How do you get a small helical protein to hold on to a surface made mostly of loops? On the phosphotyrosine protein phosphatase I domain-containing protein from Lachnospiraceae, the site in question mixes greasy side chains, acids and exposed backbone. A binder has to cover the nonpolar parts while paying for any water it strips from the polar ones.

The target sequence: MGRYRKVIFVCMDNTCRSIMAEAVMNSVNKQHMVEVESRGLVVLFPEPMNPKAVAILKNYQMKPSRESSLALQPSDVTEGTLVLTMTAYECEQAKELLGPEAEVHTIGDFAGKPGDIGEPHGGTLAEYGACYEYIDLMVKIAAEIIYRGEES

The starting minibinder, 82 residues long: MSKLEIARKLISKKAEKYGAYDVQRLENILEFIDENFDEEEAAELYDLIEEELEEVEDERSFEEFIGEIELEVAEKLKRLRR

The two are predicted to dock like this:
Amino acid sequence: MGRYRKVIFVCMDNTCRSIMAEAVMNSVNKQHMVEVESRGLVVLFPEPMNPKAVAILKNYQMKPSRESSLALQPSDVTEGTLVLTMTAYECEQAKELLGPEAEVHTIGDFAGKPGDIGEPHGGTLAEYGACYEYIDLMVKIAAEIIYRGEES
Amino acid sequence: MSKLEIARKLISKKAEKYGAYDVQRLENILEFIDENFDEEEAAELYDLIEEELEEVEDERSFEEFIGEIELEVAEKLKRLRR
């Protein structure tokens, strides 16, 4: 039995960064070793995914696992859930929402490579691609750490 | 003319230079405000949107503006639901 049963990637609106992180994690989540989800901290209503994010994922033969954004709720966090946020600000907000029992880190801190993954706001497709590449690196490092726990 | 209709007209004029995705997000936020706030609270939010939108100059600042409005709306809604 591994340490983690579920990982939730969190960004602000769940239309870009956490969607990309979820897709990358799914691509390396062989044999469905953990449940993989994504959520947003501010989601007033379901919104479709950012089309630049979808285009980048399609370029890597991937697609979002959902068609619309979904808000993070405390009920999403059960025993064995790891919450990974894109930025320190999001981490603070997630901790406030979820309470002290939840395991919440920025993906940078979890991966041992501190730093925020900011929104590629209004950027070119190339900027969205650069964002994806960094998320890809960080998620793959995080997955290795998560899977070591599963092996024990 | 309602404040919602005034805000929509301003957005329509600006929309010609921004992506349809972002414009639709803002239009959905306006409808959400109309459905979830009383007239006085909604008017405050529409006034804020009109003021901030006049200062938006490019697609990056437009997306930043949308995020800021979503946060403001979420915070105001939490006050109502306590």
């Amino acid at each position: 039995m591994g340490r983690y049963r579920k990982v939730i990637f969190v960004c602000m609106d769940n239309t870009c960064r956490s969607i990309m992180a979820e897709a990358v994690m799914n691509s390396v989540n062989k044999q469905h070793m953990v449940e993989v989800e994504s959520r947003g901290l501010v989601v007033l209503f379901p919104e479709p995914m950012n089309p630049k994010a979808v285009a980048i994922l399609k370029n890597y033969q991937m697609k979002p696992s959902r068609e619309s954004s979904l808000a993070l709720q405390p009920s999403d966090v059960t025993e064995g859930t790891l919450v990974l946020t894109m930025t320190a600000y999001e981490c603070e907000q997630a901790k406030e929402l979820l309470g002290p029992e939840a395991e919440v880190h920025t993906i940078g801190d979890f991966a041992g490579k501190p730093g925020d993954i900011g929104e590629p706001h209004g950027g070119t497709l190339a900027e969205y691609g650069a964002c994806y590449e960094y998320i890809d690196l960080m998620v793959k490092i995080a997955a290795e750490i998560i899977y070591r726990g599963e092996e024990s | 003319m309602s404040k919602l209709e005034i805000a929509r007209k301003l957005i329509s004029k600006k929309a010609e230079k921004y992506g349809a995705y972002d414009v639709q997000r803002l239009e959905n936020i306006l409808e959400f405000i109309d459905e979830n706030f009383d007239e006085e609270e909604a008017a405050e939010l529409y006034d804020l949107i009109e003021e901030e939108l006049e200062e938006v100059e490019d697609e990056r600042s437009f997306e930043e503006f949308i995020g800021e409005i979503e946060l403001e709306v979420a915070e105001k809604l939490k006050r109502l639901r306590r």

All structures and outcomes here come from computation, and none has been checked by experiment.

The binder's second helix lies against the target's L44–P51 stretch, while its fourth reaches both L44 and the loop around H121. Each mutant changes one binder residue in the running best, which begins as the starting design.

F32→R is predicted to destabilize the complex severely. In the second helix, F32 rests against the target's L44 and F45. Arginine still reaches both and hydrogen-bonds to the L44 backbone, but the binder's I29 loses contact with F45, among other shifts. A flexible, charged side chain is probably a poor substitute for a ring on this greasy patch.

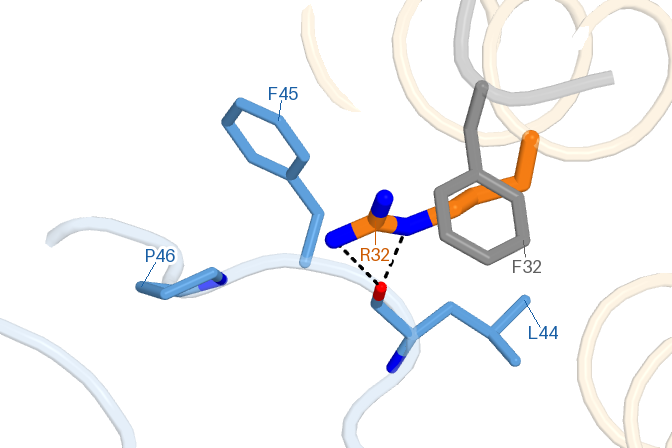
F32→R beside L44 and F45, with the old side chain in gray, the new one in orange and target residues in blue. Throughout, dashed lines are the polar contacts of just the one model drawn; the description keeps to bonds found in a majority of the models.

With I29→W, predicted binding is sharply reduced. I29 sits about a turn from F32 and also leans on the target's F45. The mutant cannot be placed reliably on the target, so there are no new contacts to read, though tryptophan may simply be too big.

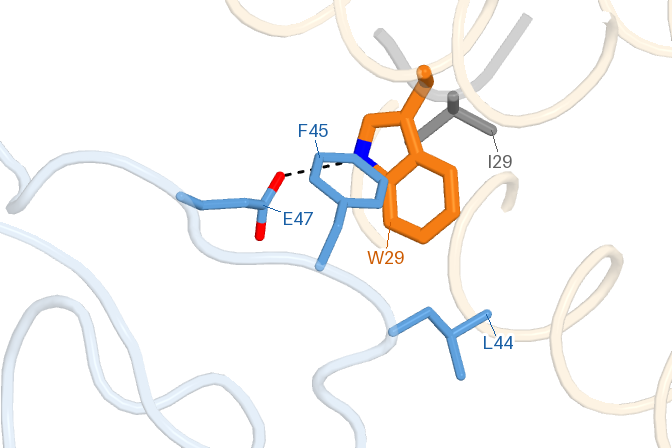
I29→W with the target's L44, F45 and E47.

E59→N is predicted to be neutral. In the fourth helix, the glutamate lies against the target's G122, which the shorter asparagine only grazes. That contact seems to contribute little.

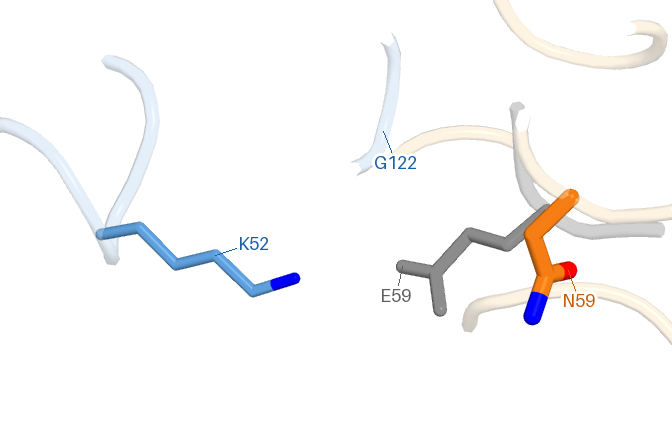
E59→N near the target's K52 and G122.

Next door, R60→I underperforms in silico. The arginine forms a salt bridge with the target's E127 and a hydrogen bond to the H121 backbone. Isoleucine touches H121 and G122 but can make neither bond, and the binder's E63 also loses its hydrogen bond to the target's Y128. Nonpolar contact apparently cannot replace the polar links.

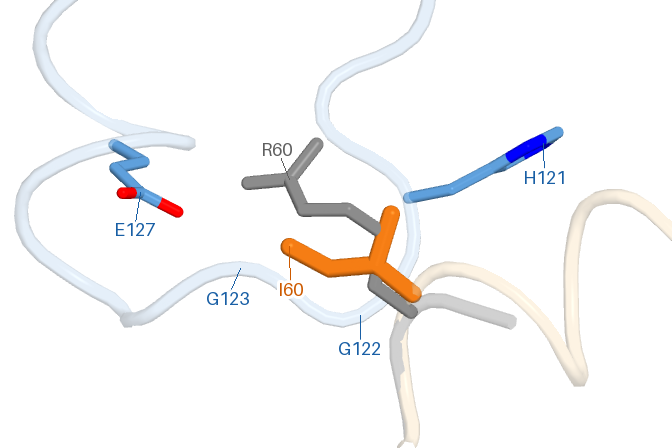
R60→I with the target's H121, G122 and E127.

L71→M leaves predicted binding unchanged. This fourth-helix leucine only brushes the target's V42, whereas methionine reaches Y89. The added contact brings no evident gain.

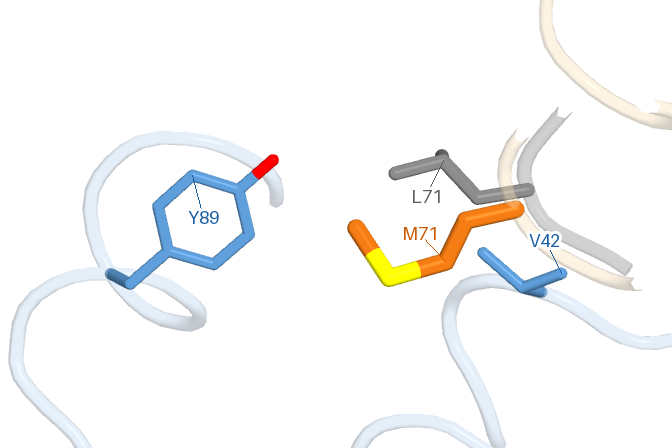
L71→M with the target's V42 and Y89.

N28→W is predicted to be deleterious. In the second helix, asparagine sits against the target's F45, and tryptophan keeps that contact while extending to P48. The contacts do not explain the loss, but covering more surface is clearly no guarantee of a better model.

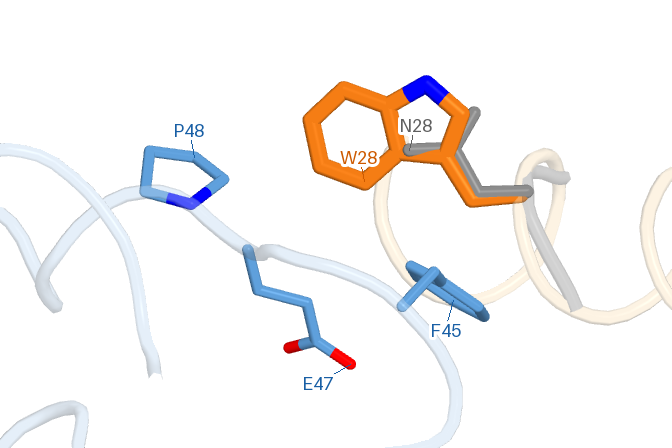
N28→W near the target's F45, E47 and P48.

Y21→N underperforms by a wide margin in silico. Earlier in the same helix, the tyrosine lies along the target's P48, M49, N50 and P51 and hydrogen-bonds to the P48 backbone. Asparagine keeps only a faint touch on P51. Tyrosine probably suits this loop because it combines a flat face for the prolines with a hydroxyl for the backbone, though this mutation cannot separate the two roles.

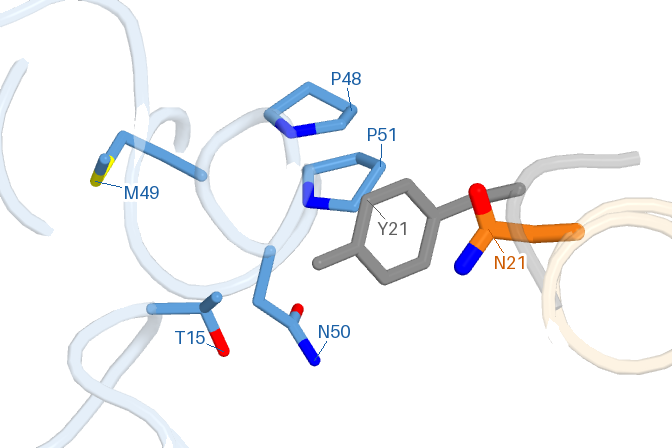
Y21→N beside the target's P48, M49, N50 and P51.

For E64→G, predicted binding is essentially unchanged. Removing this fourth-helix side chain gives up most of its contact with the target's H121, which suggests the interface depends little on it.

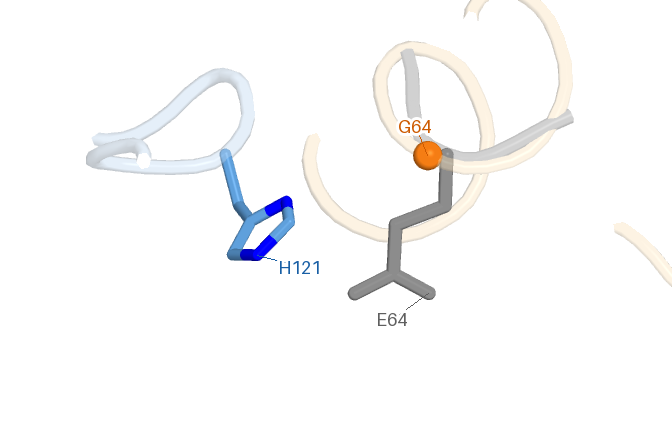
E64→G next to the target's H121.

F32→L is predicted to destabilize the complex, though less than arginine does. Like phenylalanine, leucine contacts the target's L44 and F45. Being hydrophobic seems to be only part of the job, and the broader aromatic ring may fit the pair more closely.

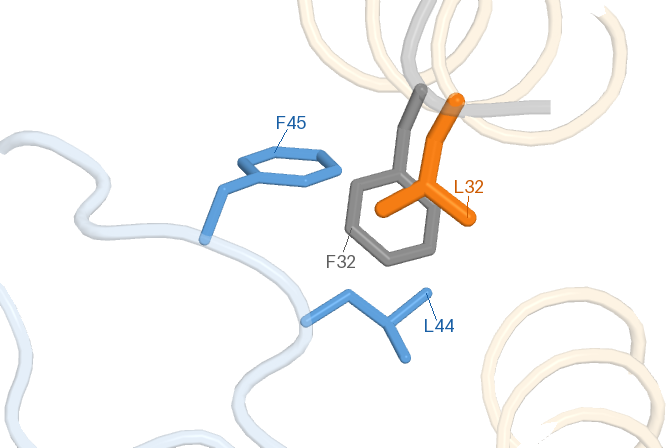
F32→L with the target's L44 and F45.

E63→P comes out neutral in silico. From the fourth helix, E63 lies against the target's H121 and G122 and hydrogen-bonds to Y128 and the G122 backbone. Proline loses those bonds and just skims the loop, while the binder's R60 eases away from H121. The tolerance is surprising, since proline also tends to disrupt helices.

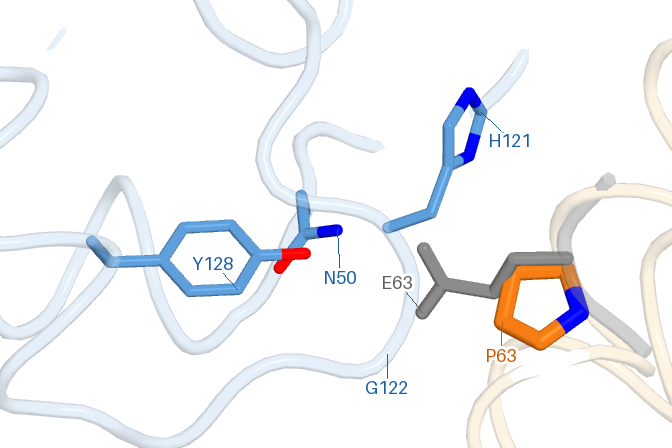
E63→P near the target's H121, G122 and Y128.

E63→M is likewise predicted to be neutral. Methionine keeps contact with the target's H121 but makes none of the glutamate's hydrogen bonds. Those bonds may be worth little more than the cost of pulling a carboxylate out of water.

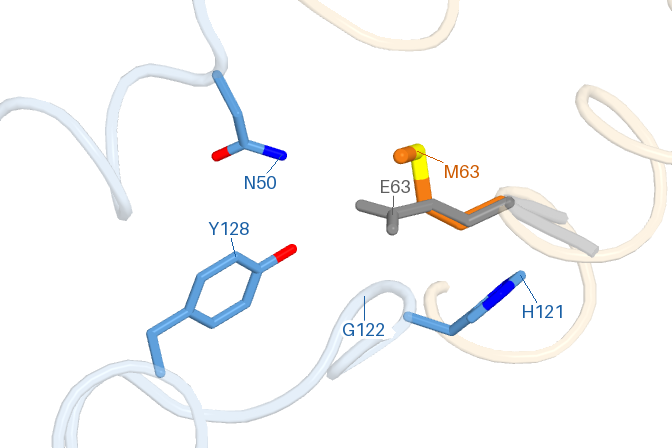
E63→M with the target's H121, G122 and Y128.

V73→W is predicted to be strongly deleterious. Valine reaches from the fourth helix to the target's L44, the same residue that F32 contacts. With tryptophan, the modelled arrangement becomes too uncertain to interpret. As at position 29, a lack of room is plausible but unproven.

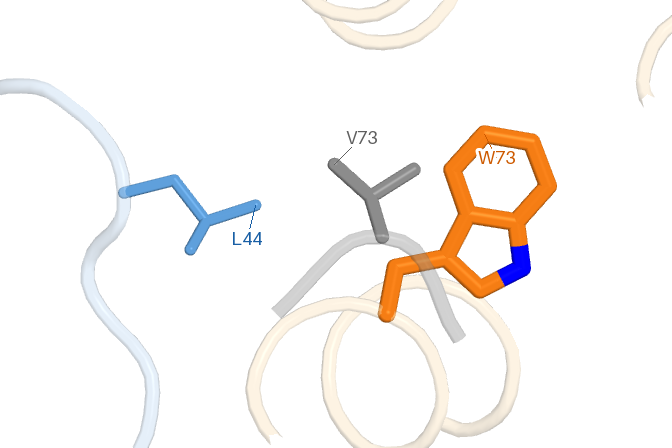
V73→W beside the target's L44.

Predicted binding is greatly reduced by F32→N. The small polar side chain loses the target's F45 and hardly reaches L44, and the binder's I29 slips off F45 too. New contacts from the binder's R25 to D13 and N28 to E47 do not compensate. The three substitutions at position 32 together point to a need for a large, nonpolar and preferably aromatic side chain.

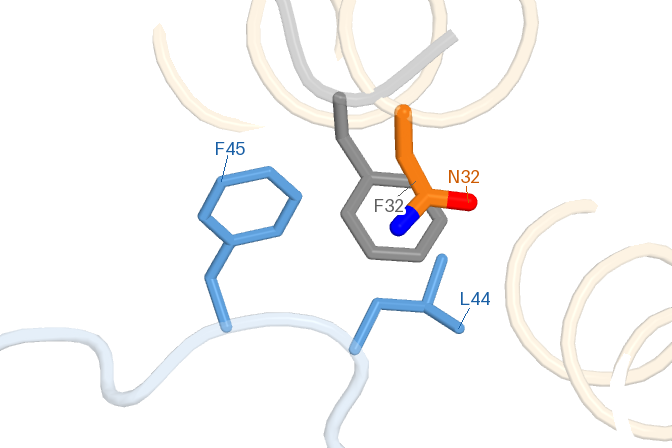
F32→N with the target's L44 and F45.

A74→L makes no appreciable difference to predicted binding. Alanine in the fourth helix is at the edge of contact with the target's V42 and L44, and leucine settles against both. There appears to be room here, but little reward for filling it.

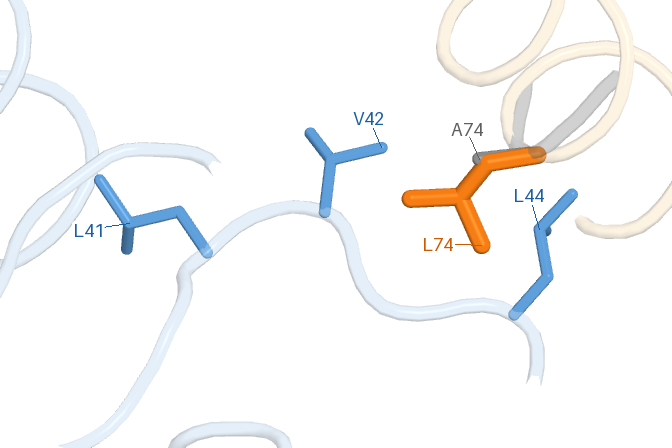
A74→L near the target's L41, V42 and L44.

E63→S is predicted to stabilize the complex. Serine gives up the glutamate's bonds to G122 and Y128 and hydrogen-bonds to the target's H121 instead. Meanwhile the binder's R60 leaves H121 and moves its hydrogen bond to the P120 backbone. Proline and methionine also remove the charge, without benefit, so the gain more likely comes from how a small hydroxyl and the repositioned arginine fit this loop. This mutant becomes the running best.

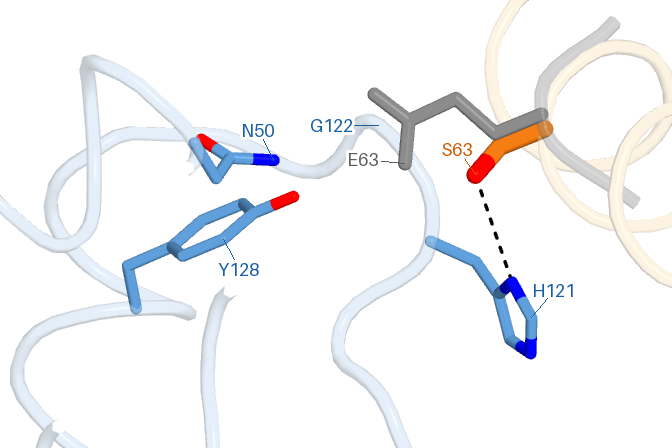
E63→S with the target's H121, G122 and Y128.

On that background, E64→I is predicted to be neutral. Isoleucine contacts the target's H121 as glutamate does, the binder's R60 returns to H121, and S63 loses its hydrogen bond. These changes may offset each other, or that bond may be only a small part of serine's advantage.

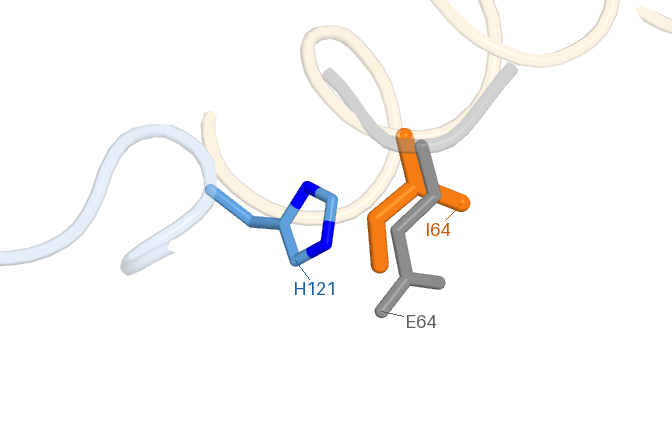
E64→I beside the target's H121.

E70→A outperforms the running best in silico. This fourth-helix glutamate touches the target's L44, but it also holds a negative charge near the acidic D13 and E47. Alanine removes that charge and only lightly touches V42 and L44, while the binder's E59 gains a salt bridge to the target's K52. Relief of repulsion is the likeliest explanation, although the new bridge may help. E70→A is carried forward with E63→S.

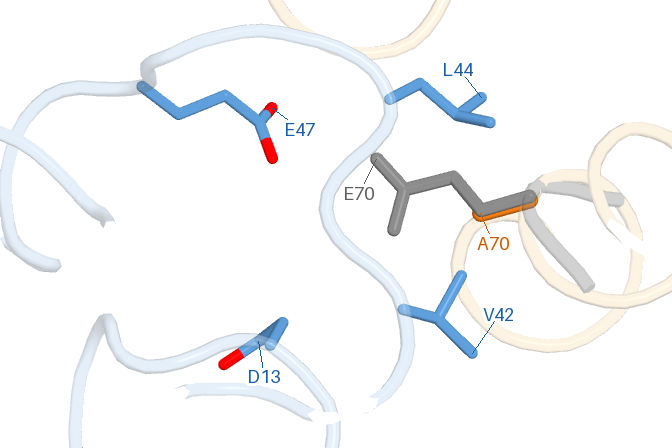
E70→A among the target's D13, V42, L44 and E47.

With E35→K, predicted binding is unchanged. Neither side chain makes a consistent contact with the target from this second-helix position, so the charge reversal probably goes unnoticed at the interface.

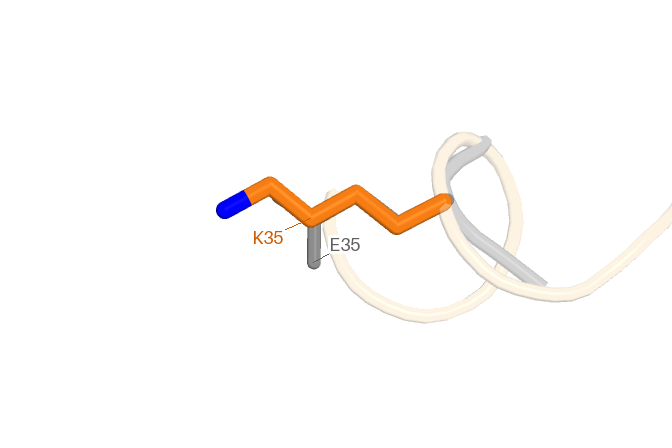
E35→K, with no target residue close enough to be drawn.

The best design overall is E63→S/E70→A. It far outperforms the starting design in silico, and its interface is predicted with confidence.

Its sequence: MSKLEIARKLISKKAEKYGAYDVQRLENILEFIDENFDEEEAAELYDLIEEELEEVEDERSFSEFIGEIALEVAEKLKRLRR

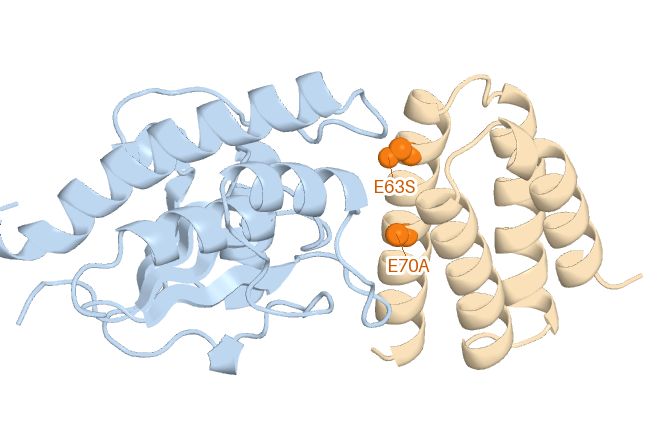
The whole final complex, with the target in pale blue, the binder in pale orange and the side chains changed by E63→S/E70→A as orange spheres.

So what does this target want? The predictions favor aromatic anchors on the binder: tyrosine at 21 along the target's P48–P51 loop, and phenylalanine at 32 over L44 and F45. Around the second anchor they favor keeping the modestly sized N28, I29 and V73, each of which fares worse as tryptophan.

On the polar side, they favor arginine at binder position 60, paired with the target's E127 and the nearby backbone, and a small serine at 63 beside H121. Near the acidic D13 and E47, they favor alanine over glutamate at 70. The binder's R25 forms salt bridges with both acids in the best design, although its contribution is untested. Positions 35, 59, 64, 71 and 74 tolerate the substitutions tried. The things to avoid, by these predictions, are shrinking the aromatic anchors, crowding their neighbors, trading R60's polar bonds for grease, and pointing an acid at the target's acids.